# A nanobody against cyanobacterial DinB

The target is the damage-inducible protein DinB from Cyanobacteriota. The site is a largely helical surface with adjoining loops, where hydrophobic side chains lie among polar and acidic ones.

Target sequence: MITPIFLETMALYNKWQNENLFAICDELDDYQLHLSRGMFFDSILKTLNHIISVDEAIHSFIHTKNPPKLDLTFVPYPSYGELKSARSEFDENLVVESQVYLQNWLDEVFEFWSAKLNRNRKVPRSFYYVQMFNHQTHHRSQITTELHKMGIDYGNTDLPYNPYYEF

Starting nanobody: QVQLVESGGGLVQAGGSLRLSCAASGFKNDIYLSRWYRQAPGKEREWVAAIRNDGGRTYYADSVKGRFTISRDNAKNTVYLQMNSLKPEDTAVYYCNVREASSDGGYEDYWGQGTQVTVSA

A model of the two together, with the target as the first chain:
Amino acid sequence: MITPIFLETMALYNKWQNENLFAICDELDDYQLHLSRGMFFDSILKTLNHIISVDEAIHSFIHTKNPPKLDLTFVPYPSYGELKSARSEFDENLVVESQVYLQNWLDEVFEFWSAKLNRNRKVPRSFYYVQMFNHQTHHRSQITTELHKMGIDYGNTDLPYNPYYEF
Amino acid sequence: QVQLVESGGGLVQAGGSLRLSCAASGFKNDIYLSRWYRQAPGKEREWVAAIRNDGGRTYYADSVKGRFTISRDNAKNTVYLQMNSLKPEDTAVYYCNVREASSDGGYEDYWGQGTQVTVSA
């Protein structure tokens, strides 16, 4: 059972990690952001766009139950300034969502057709929130790998150090 | 002792308005999130609106956007839900919830007893 507390924990973690990452990206110029680096999505900017494009699609599905129409080549925010604003707004809204929905919202079962399995799959809404978190972490690690190669310290990624929880 | 007291419910005709109040007392720490939920007969409790203490940002479920307004009076430690253009499907028991910050980095949620809102056709 994925709980509202777990959802909030991960929403705050993702917000923290994205803030750290964009603070570093603020110090990169357009050339460095667009540079072809052999990444799966080519550049840092395209990888950041892929993350939020998938976030927006999953979020739309969570709320509308309409299957997402996802184009993996889509770059919704080609301007870094627009991308940064969209990332910050999405993260803040997701934190609020994690703080308002109850267990029954998370437990509602969704159904979608799987061409790979040749059948419908039934999963709870909470799986799509967790997929969003996992997908963000996966692609952030591709970016932090590039930052490491560039000699840039990308900071702490360990959940227990999240500054939004103090003891 | 922590106390949440809802008031302002009642019977109203479709298209009418009501204002719900939630008076909070007895908290030791900051309340950083206040919320309204509702539960119609035979249905599960659902979220309606939220207001954050930091900056006063407000959030609404799609079913009530443009009709309901959440607000906060810090001097009275009271949260309000102004409900306009009411519809029969808004009939429910409305619950106030506040979230208090915990000193150990977590949180505590507190619920009111609920107030009935009935919207007649």

All structures and changes in binding described here come from computation, not measurement. Residues are numbered sequentially along each chain, without an antibody numbering scheme. Each round mutates the template, meaning the best design so far, and is judged against it.

## The contacts at target E8 and V96

The first round changes R to E at position 99 in the binder's CDR3, where the arginine forms a salt bridge with target E8. With the template as the baseline, this sharply lowers predicted affinity. No reliable pose emerges, plausibly because the mutation sets one negative charge against another.

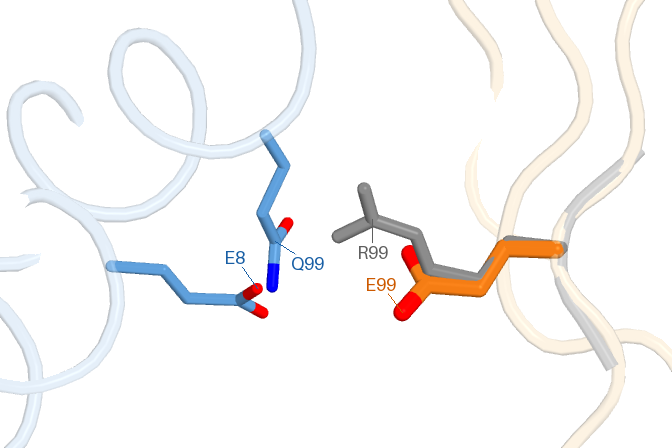
R to E at position 99, overlaid on the template's pose near target E8 and Q99, with the old side chain gray, the new one orange and target residues blue. The close-ups each come from a single predicted structure, whose polar contacts are dashed; the discussion ignores those that don't recur across predictions.

In CDR2, binder Y59 rests against target V96. The mutation Y to I at position 59 greatly reduces the binder's modelled affinity, and the complex has no dependable arrangement. Isoleucine is hydrophobic, but it may lack the reach and flat face with which the ring covers the valine.

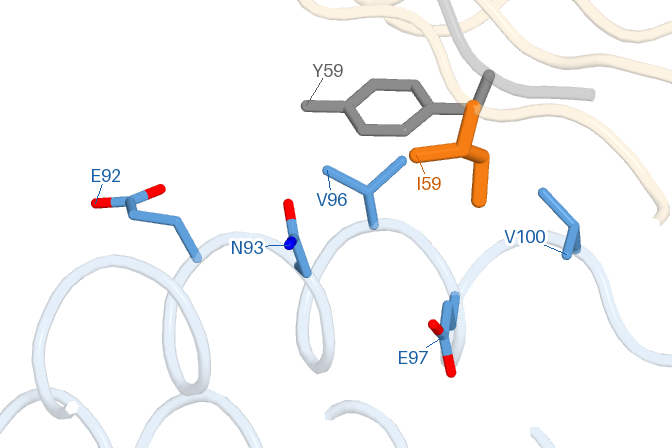
Y to I at position 59, with target E92, N93, V96, E97 and V100.

The same contact with target V96 is tested by Y to E at position 59. For this variant, predicted binding deteriorates badly. No convincing pose is found, and a carboxylate is probably a poor substitute for a ring on this nonpolar patch.

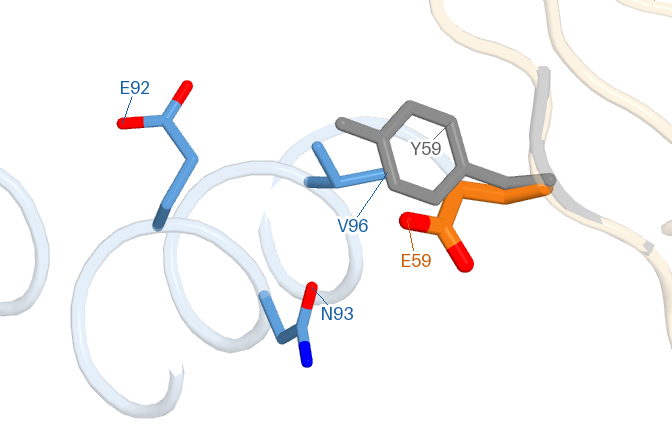
Y to E at position 59, overlaid on the template's pose near target E92, N93 and V96.

## CDR1 and CDR3 around the site

Binder Y32, in CDR1, only grazes target E8 and Q99. Given Y to F at position 32, the model expects essentially unaltered binding. The phenylalanine brushes target E166 instead, suggesting that the hydroxyl contributes little at this stage. The template keeps its tyrosine.

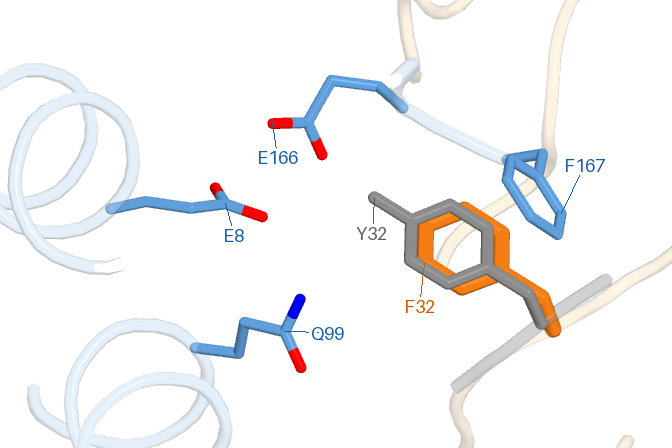
Y to F at position 32, with target E8, Q99, E166 and F167.

Next comes S to Y at position 103, where the CDR3 serine makes faint contact with target F167. Carrying this mutation, the binder is severely impaired in predicted binding. It has no settled pose, and so slight an original contact does not explain the loss. The bulky ring might disturb the loop's shape.

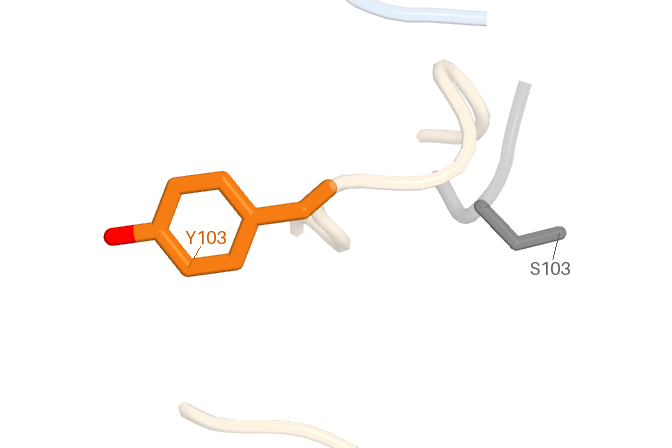
S to Y at position 103, overlaid on the template's pose, with no target residue close enough to draw.

Binder L33, in CDR1, lies against target Q99. Placed in the template, L to I at position 33 shifts computed binding very unfavorably, leaving the docking uncertain. Although the residues are isomers, isoleucine branches next to the backbone, which may crowd this position.

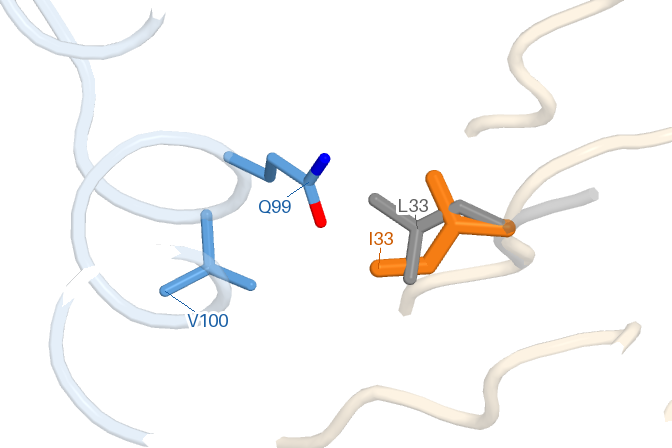
L to I at position 33, overlaid on the template's pose near target Q99 and V100.

The binder's CDR3 alanine has no persistent target contact before the mutation A to K at position 101. Relative to the template, the lysine raises predicted affinity, and this variant becomes the new template. The contacts do not explain the gain: the lysine finds no steady partner, while binder L33 loses its packing against target Q99 and binder R52 its hydrogen bond to it. Longer-range attraction to an acidic surface is one possibility.

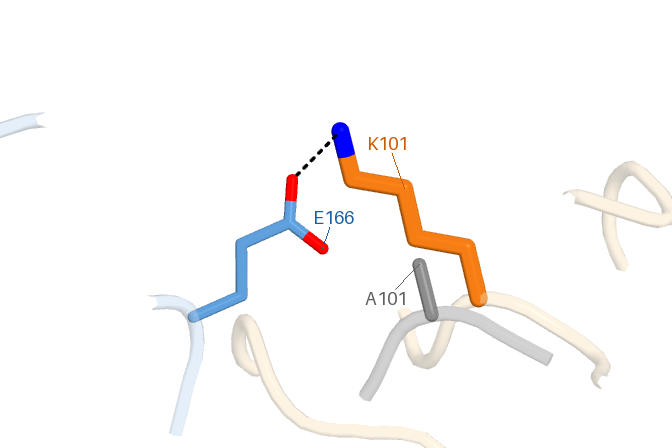
A to K at position 101, with target E166.

That unpartnered lysine is then exchanged, K to R at position 101. The mutation leaves modelled affinity about the same, so lysine stays. The arginine packs against target F167, and binder L33 and R52 regain their contacts with target Q99. However, binder Y32 loses a hydrogen bond it makes to Q99 in the current template. These changes may offset one another, or the shared positive charge may be what matters.

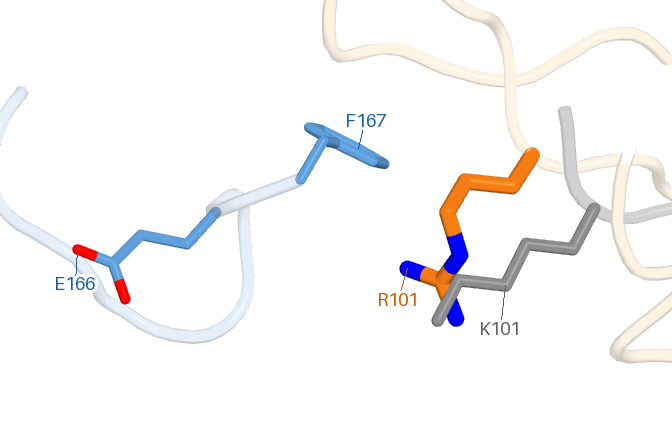
K to R at position 101, with target E166 and F167.

## CDR2 along the target helix

Binder Y59 still covers target V96 when Y to D at position 59 is tried. Binding is predicted to worsen greatly, and no trustworthy pose results. Short and charged, aspartate probably cannot replace the ring's packing any more than glutamate can.

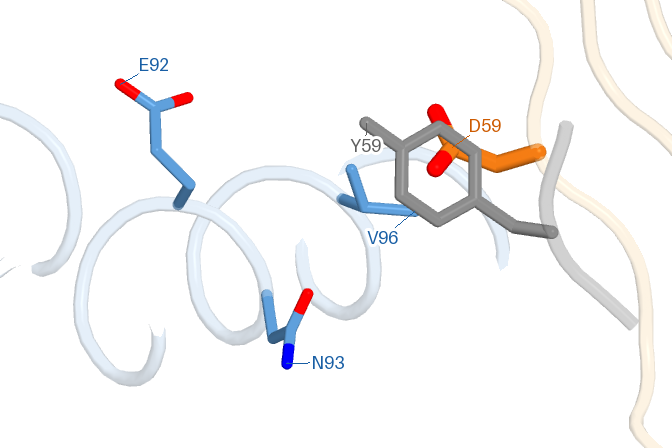
Y to D at position 59, with target E92, N93 and V96.

In the current template, binder R52 forms a salt bridge with target E92. With R to Y at position 52, the model expects much improved binding, and the variant takes over as template. The tyrosine lies against target V96 and Q99 and hydrogen-bonds to Q99, while binder R57 picks up a salt bridge with E92. The likely advantage is that tyrosine serves both the nonpolar valine and the polar glutamine, with the acidic residue still paired.

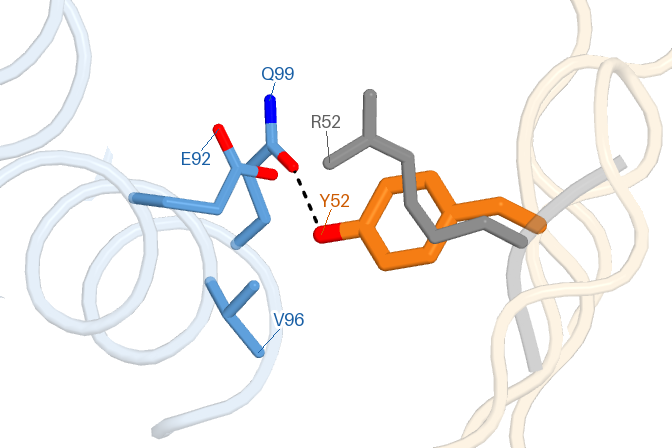
R to Y at position 52, with target E92, V96 and Q99.

Nearby, binder A50 makes only glancing contact with target V100. Carrying A to P at position 50, the binder is far weaker in predicted binding and cannot be placed with confidence. Proline restricts the backbone and lacks an amide hydrogen, so it may distort the strand leading into the CDR2 loop.

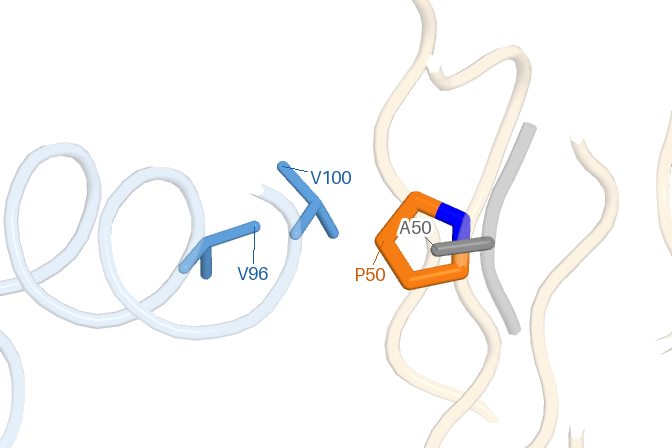
A to P at position 50, with target V96 and V100.

Binder Y52 provides packing against target V96 and Q99 and a hydrogen bond to the latter. Introducing Y to N at position 52 moves computed binding steeply downward. The asparagine keeps no lasting contact with the target. It can form hydrogen bonds, but apparently lacks the length and surface needed here.

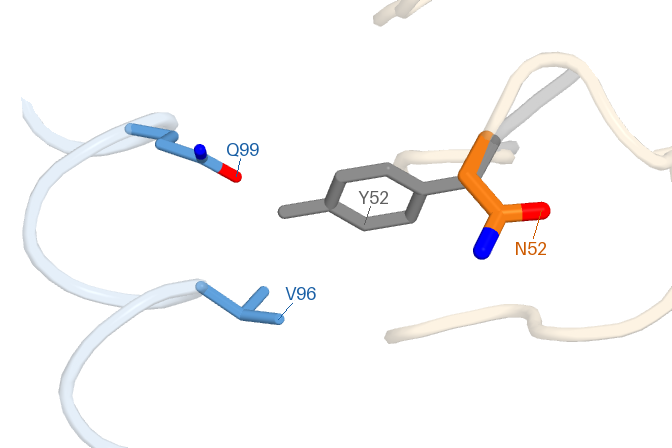
Y to N at position 52, with target V96 and Q99.

Another mutation of the binder tyrosine on target V96 is Y to S at position 59. Against the template, it lowers predicted affinity substantially, again without a credible pose. Serine retains a hydroxyl and adds no charge, so the common problem with all the replacements here seems to be loss of the aromatic ring.

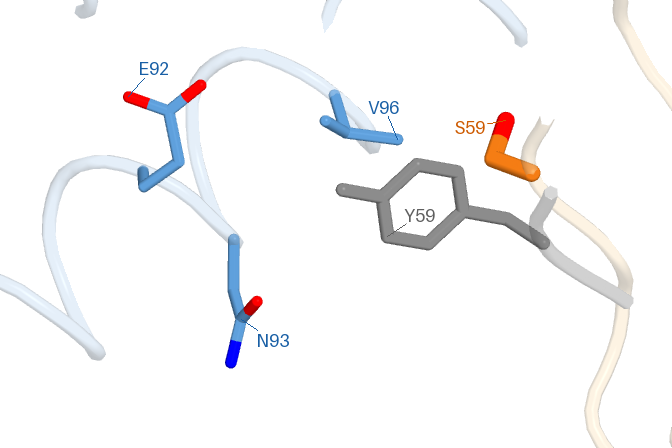
Y to S at position 59, with target E92, N93 and V96.

## The CDR1 loop

Binder L33 by now only skims target Q99. The mutation L to M at position 33 raises modelled affinity and is carried into the template. Methionine packs against Q99, probably because its flexible, unbranched chain fits where leucine, and especially isoleucine, fits less well. The salt bridge between binder R99 and target E8 disappears, so that pairing seems dispensable in this design.

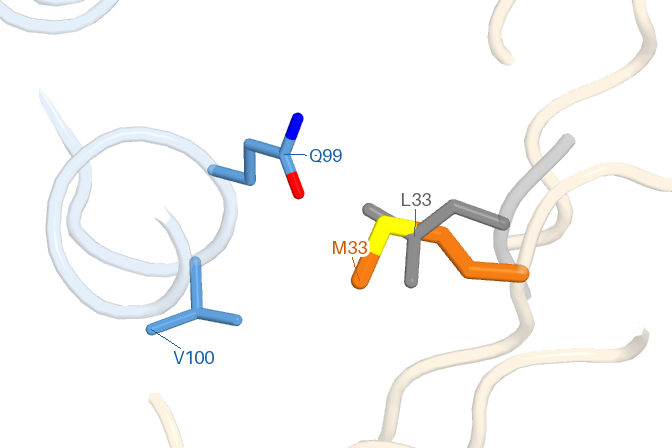
L to M at position 33, with target Q99 and V100.

Binder K28 has no sustained contact with the target. For the variant with K to T at position 28, predicted binding persists roughly unchanged, and the template keeps lysine. Threonine finds no partner either, consistent with a position outside the interface.

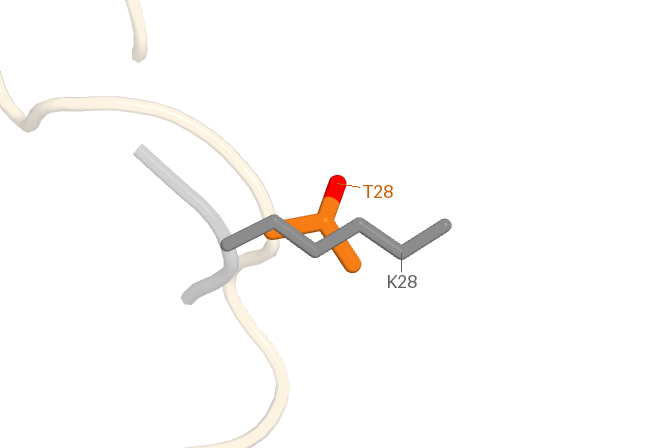
K to T at position 28, with no target residue close enough to draw.

## The interface as a whole

The best design combines A to K at position 101, R to Y at position 52 and L to M at position 33. It is predicted to bind far better than the starting nanobody, with a confidently modelled interface.

Final nanobody: QVQLVESGGGLVQAGGSLRLSCAASGFKNDIYMSRWYRQAPGKEREWVAAIYNDGGRTYYADSVKGRFTISRDNAKNTVYLQMNSLKPEDTAVYYCNVREKSSDGGYEDYWGQGTQVTVSA

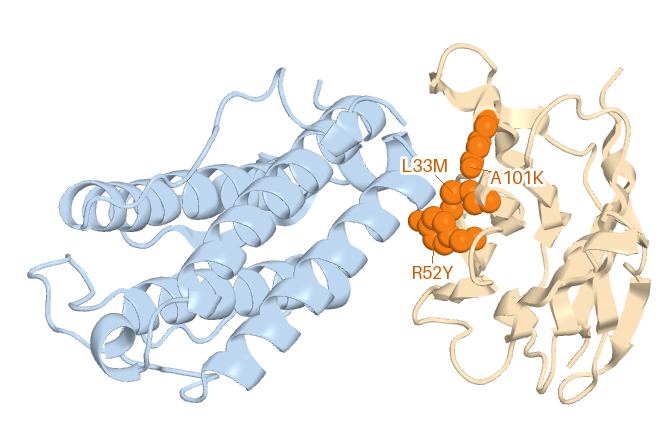
The whole final complex, with the target pale blue, the binder pale orange and the side chains that differ from the start as orange spheres.

The predictions favor a binder that covers target V96 and Q99 closely. This calls for tyrosine at binder position 59 against V96, tyrosine at 52 to span both residues and hydrogen-bond to Q99, and flexible methionine at 33 against Q99. Binder Y32 also packs against and hydrogen-bonds to Q99, and binder R57 pairs with target E92. A positive side chain at binder position 101 is favored too, for uncertain reasons.

The rest of the modelled interface is present from the start and untested by mutation. Binder R35 and Y37 hydrogen-bond to the backbone of target Q99 and V100, respectively. Binder R35 and W47 pack against target V100, W47 also against Y101, and binder Y37 and R45 against target L102. Binder E44 and the backbone of R45 hydrogen-bond to target N104.

On the binder, the predictions argue against small, acidic or branched aliphatic replacements at position 59, a short polar residue at 52, isoleucine at 33, proline at 50, glutamate at 99 and tyrosine at 103.